Side-chain replacements in a minibinder against a bacterial diphosphoinositol-polyphosphate diphosphatase

The target was a bacterial diphosphoinositol-polyphosphate diphosphatase, with this sequence: MNKNWLSSRNRGKLWLTLVLPLFLAFMTAGTTDCEQAGPRPENWAQPVKLAGVSNLYKVSDQLYRCAQPAAAGFKELEKLGIKTVVNLRSEHSDRNLLAGTNLKYYEIPSKATQVQEADLLKFLQIVTNPEDGPYLVHCHHGADRTGLFVAVYRVVVQDWPREEAIREMQKGGFGFHSTYTNIVKYLQTFDPEKFRRALKNRDTLHFSYFF

The starting design was this 69-residue minibinder: MTKLEILEQIIEQMKKLGMDEEDIKEAEELAEKLKNGELTAEQTNEGMMYVMDDVEDEEERLDDEENNQ

All structures and binding outcomes here were computed by a model, and none was measured in an experiment.

The first mutant combined M49S, M52I, D57E and E60D, and was predicted to improve binding over the start. All four sat on the binder's third helix. Met49 had rested against the target's Thr113, Thr179, Tyr180 and Asn182, whereas the small Ser49 hydrogen-bonded to Thr179 and stayed against Tyr180. Ile52 kept the methionine's contacts with target His177 and Tyr180. Glu57 retained a salt bridge to target Lys111 without the aspartate's close approach to target Glu91, which may have eased repulsion. Asp60 preserved the salt bridges to target Arg89 and Arg145 and the hydrogen bonds to Ser90. The pose also shifted, and no single replacement could take the credit. This became the current lead.

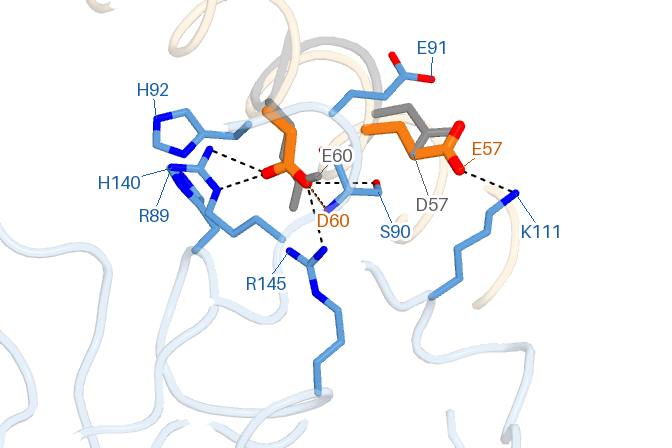
E60D and D57E near target Arg89, Glu91, Lys111 and Arg145, with old side chains in gray, new ones in orange and target residues in blue. The close-ups each come from a single predicted structure, whose polar contacts are dashed; the text counts only contacts that most of the models share.

R61K with D64N made the current lead much less likely to bind, by the model. Binder Arg61 had only grazed target Glu91, while Asp64 had lain against the target's Glu91 and His92 and hydrogen-bonded to its Ser93 backbone. The mutant could not be placed reliably, so suspecting the more involved position 64 was only an inference.

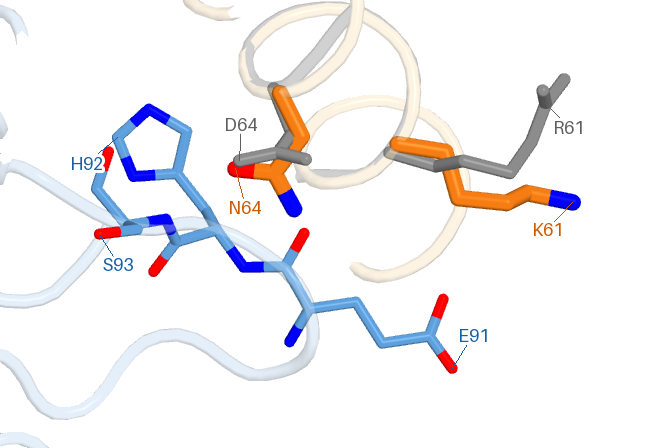
D64N and R61K with target Glu91, His92 and Ser93.

Pairing I52W with D63L was predicted to impair binding severely. Binder Ile52 had fitted against target His177 and Tyr180, and Asp63 had formed a salt bridge with target Arg89. No trustworthy pose emerged. Tryptophan may have been too large for its site, and leucine could not supply a charge for the arginine.

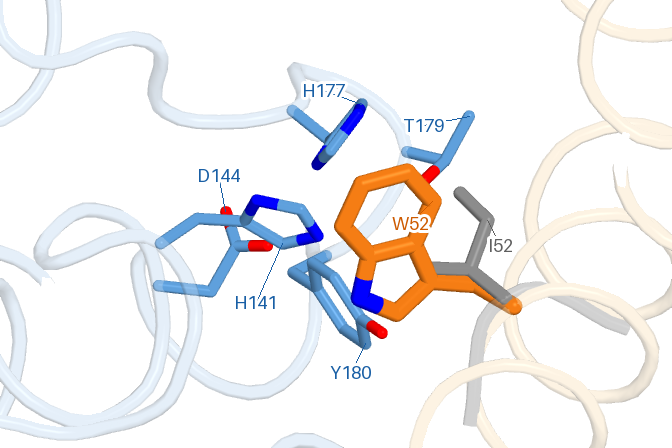
I52W among target His141, His177, Thr179 and Tyr180.

The next mutant carried M48H, E56L, D60Y and N67F, and the model rated it far less likely to bind. In the current lead, Met48 touched target Thr179, Glu56 paired with target Arg145, Asp60 paired with target Arg89 and Arg145, and Asn67 hydrogen-bonded to target His92. The new contacts were uncertain, but removing the acids facing those arginines was a plausible cause.

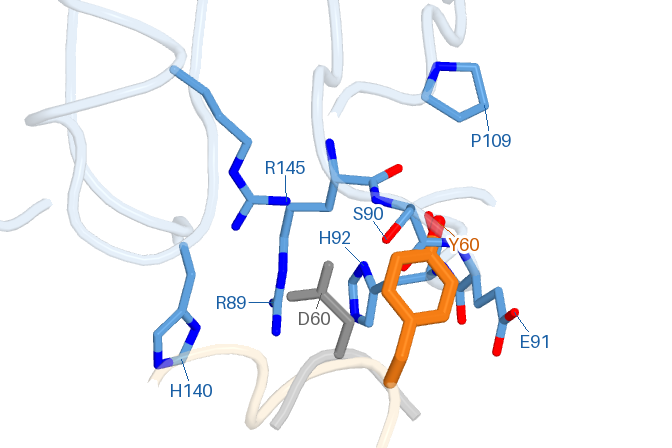
D60Y beside target Arg89, Ser90 and Arg145.

N67D, on its own, was predicted to improve binding. Near the end of the binder's third helix, Asp67 did what the asparagine had done: it hydrogen-bonded to target His92, bonded through its backbone to target Asn96, and leaned on target Leu97. The pose shifted, but these unchanged contacts did not explain the gain. The replacement joined the current lead.

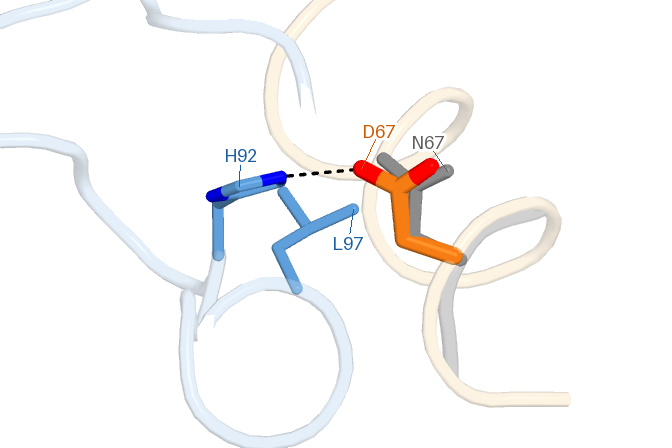
N67D next to target His92 and Leu97.

With E59N alone, predicted binding was badly impaired. Binder Glu59 had lain against target His140 and hydrogen-bonded to it, and the model found no dependable placement for the mutant. Asparagine is shorter and neutral, so the position probably needed glutamate's reach, its charge or both.

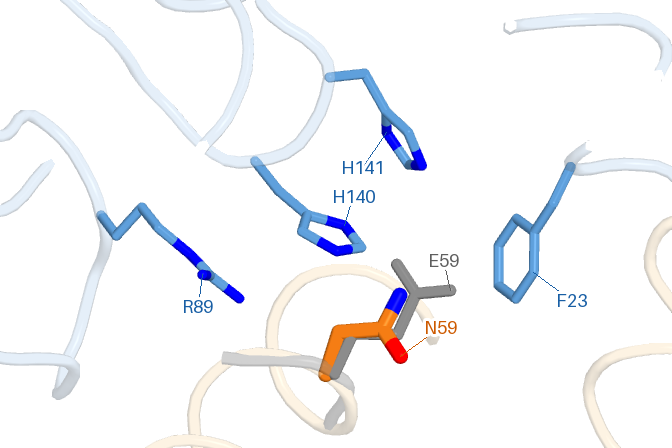
E59N with target Phe23, Arg89, His140 and His141.

S49K and D64E together left the binder much less likely to bind, by the model. It adopted a different pose in which neither new side chain held a lasting contact. Gone were the hydrogen bonds from Ser49 to target Thr179 and from Asp64 to the backbone of target Ser93. A long lysine may not have suited the serine's site, though lengthening the acid at 64 could also have mattered.

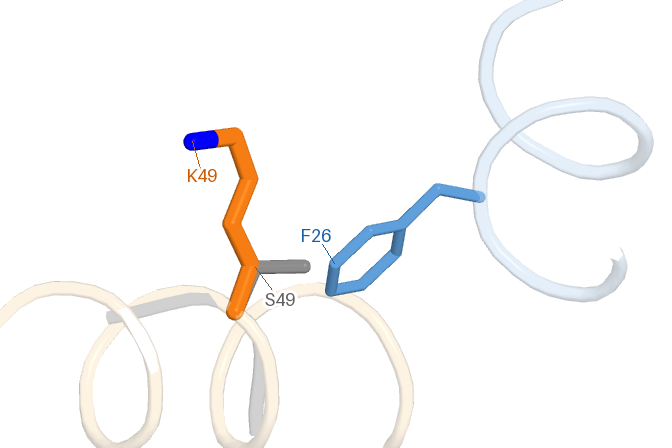
S49K shown with target Phe26.

A mutant with Q13Y, D67M and N68H was predicted to impair binding greatly. Gln13, on the binder's first helix, had no stable partner at this stage. Binder Asp67 and Asn68, however, had between them hydrogen-bonded to the target's His92, Ser93 and Asn96. Disturbing that polar network was a reasonable explanation, although the mutant's pose was too uncertain to confirm it.

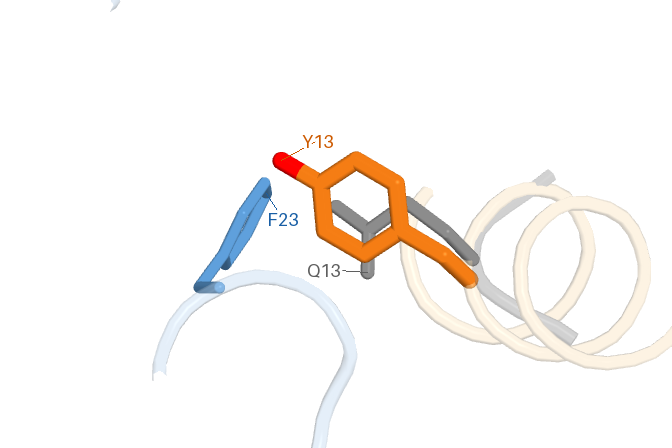
Q13Y shown with target Phe23.

A41E plus M48I made binding more likely, by the model. Binder position 41 had no persistent contact before or after, and Ile48 rested on target Thr179 as the methionine had. With a shift in pose, binder Lys3 also reached Thr179, while Glu57 lost its close packing against target Lys111. Better packing around the threonine may have helped, but neither replacement was tested alone. Both were carried forward.

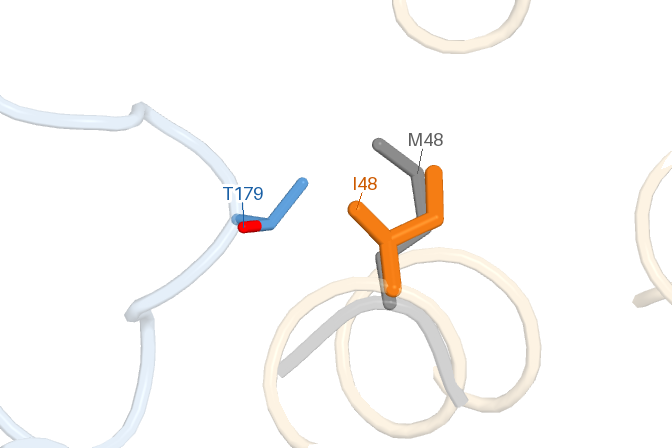
M48I beside target Thr179.

The combination of K3N, I52L, E56Y and D63E was predicted to impair binding. Binder Glu56 had hydrogen-bonded to target His141 and formed a salt bridge with target Arg145. Tyr56 lay against the target's His141, Arg145 and Tyr180 and hydrogen-bonded to its Asp144 and His177, but gave up the charge pair. Asn3 only brushed target Thr179, Leu52 kept the isoleucine's partners, and Glu63 still paired with target Arg89 while adding a hydrogen bond to target His140. The new contacts perhaps failed to make up for the lost salt bridge.

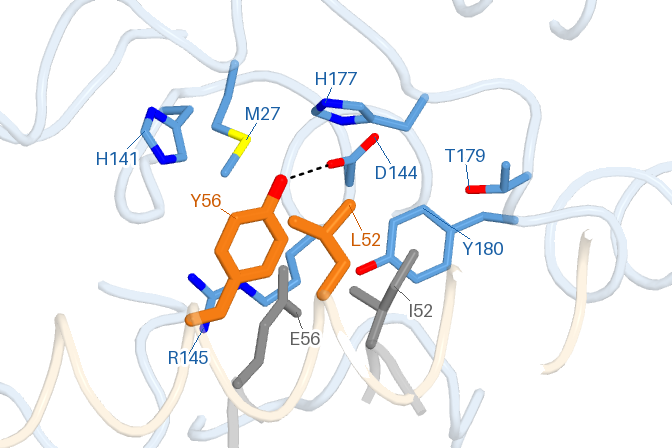
E56Y and I52L among target His141, Asp144, Arg145, His177 and Tyr180.

Next came D53S, E56L, L62E and D64E, which the model judged far less likely to bind. The binder took up a different pose, with Leu56 against target Trp15, Ser53 just reaching target Phe26, and neither Glu62 nor Glu64 engaged. It thereby lost the hydrogen bonds from Asp53 to target Thr113 and Tyr180, the salt bridge from Glu56 to target Arg145, and the bond from Asp64 to target Ser93. Together, these polar contacts had probably helped to position the helix.

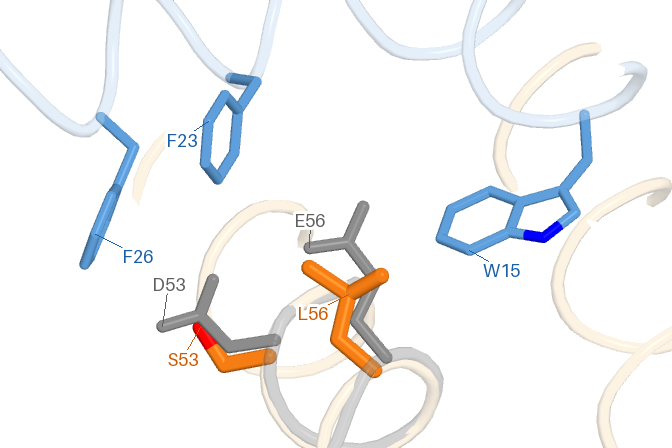
E56L and D53S with target Trp15, Phe23 and Phe26.

E56F with E66Q was predicted to impair binding. Binder Phe56 touched target His141 but could reproduce neither the glutamate's hydrogen bond to it nor the salt bridge to target Arg145. The pose shifted, and binder Asp63 lost its packing against target Arg89. Position 66 was unengaged in both designs, which pointed to the missing acid at 56 as the likelier cause.

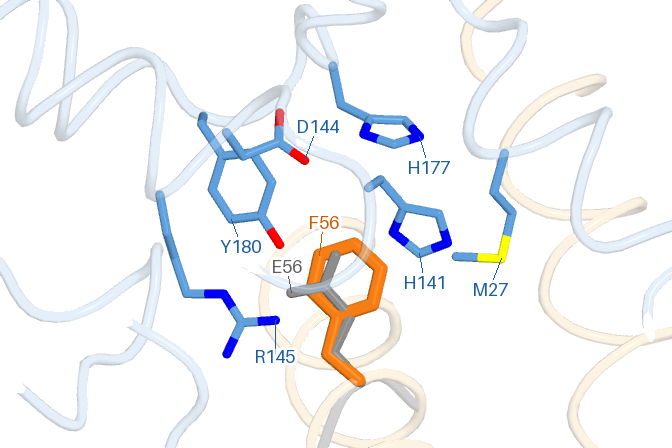
E56F near target His141, Asp144 and Arg145.

The mutant carrying I6L and E26K was more likely to bind, by the model. On the binder's first helix, Ile6 had only skimmed target His177 and Ser178, whereas Leu6 settled against His177 in a shifted pose. Position 26, on the second helix, made no regular contact with either side chain. Leucine's different branching may have fitted the histidine ring better, though its effect was not isolated. This became the current lead.

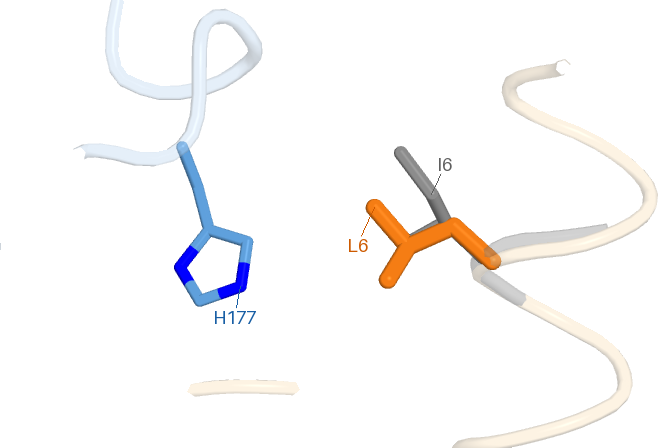
I6L next to target His177.

Q13K, E56D and E66K together were predicted to improve binding. Binder Asp56 gave up the glutamate's contacts with target His141, but kept the salt bridge to target Arg145 and now lay against that arginine, still close to the like-charged target Asp144. Gln13 had by then rested on target Trp15, while Lys13 only grazed His141. Lys66 lost a marginal contact with target Ser8. The result suggested that charge mattered more than length at 56, although either lysine could have contributed. All three replacements were kept.

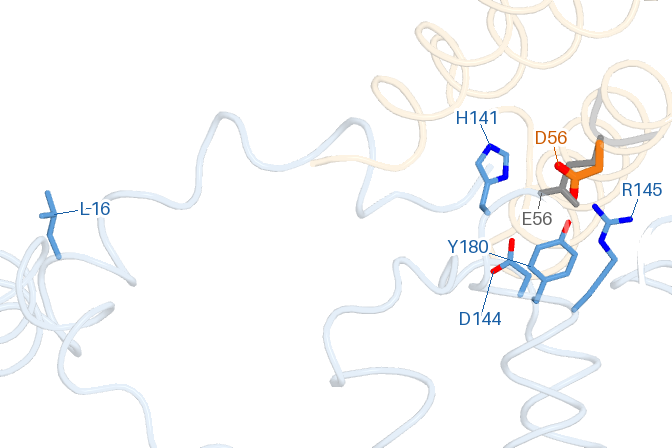
E56D among target His141, Asp144, Arg145 and Tyr180.

Introducing T44Y and E57R made binding much less likely, by the model. Binder Glu57 had formed a salt bridge with target Lys111. Arg57 instead leaned on target Glu91 and put a positive charge near that lysine, which was the most plausible source of harm. Tyr44 gained only a faint contact with target Thr179. Elsewhere, the binder lost the packing of Leu6 on target His177 and of Asp56 on target Arg145, along with a hydrogen bond from Ser49 to the backbone of target Tyr180.

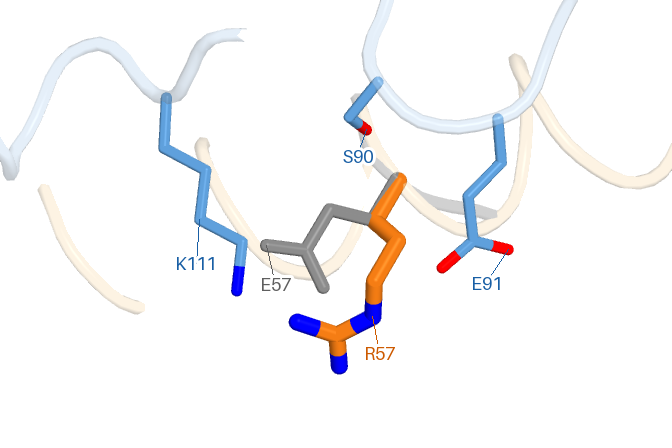
E57R with target Ser90, Glu91 and Lys111.

A mutant with L39M, N45R and Y50L was predicted to impair binding. Binder Asn45 had touched target Thr179 and Thr181, and Arg45 kept only Thr179. Leu50 rested on target Thr113 as the tyrosine had, and loop position 39 stayed unengaged. Binder Glu42 gained a salt bridge to target Lys185, but Asp56 lost its own to target Arg145, possibly a poor trade.

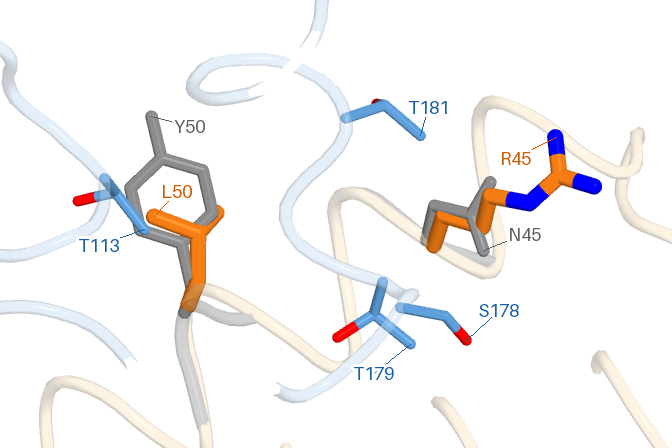
N45R and Y50L near target Thr113, Thr179 and Thr181.

The best design overall was therefore the lead that emerged with Q13K, E56D and E66K. It also carried I6L, E26K, A41E, M48I, M49S, M52I, D57E, E60D and N67D. The model placed it confidently and rated it far more likely to bind than the start.

Its sequence was: MTKLELLEQIIEKMKKLGMDEEDIKKAEELAEKLKNGELTEEQTNEGISYVIDDVDEEEDRLDDEKDNQ

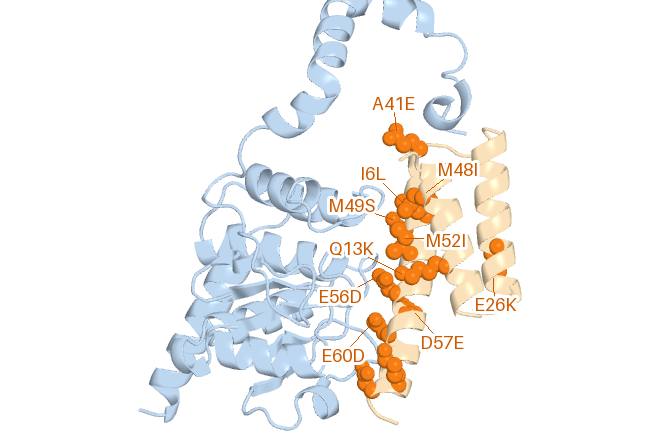
The whole final complex, with the target in pale blue, the binder in pale orange and side chains that differ from the start as orange spheres.

For this target, the predictions favored an acidic face along the binder's third helix. Asp56, Asp60 and Asp63 met the target's Arg145 and Arg89, Glu57 paired with target Lys111, and Glu59 reached target His140. Hydrogen bonds flanked that core, from binder Ser49 and Asp53 to the target's Thr113, Thr179 and Tyr180, and from binder Asp64, Asp67 and Asn68 to the target's His92, Ser93 and Asn96. Medium-sized aliphatic side chains at binder positions 6, 48 and 52 suited the surface formed by target His177, Thr179 and Tyr180.

The predictions disfavored asparagine at binder position 59. They also went against mutants with hydrophobic or aromatic residues in place of the interface acids, a positive charge at 49 or 57, tryptophan at 52, or a replacement for Asp64, although those lessons came from combined replacements and were less certain. Above all, the model favored keeping the acids paired with the target's basic residues while adjusting side-chain length and shape around them.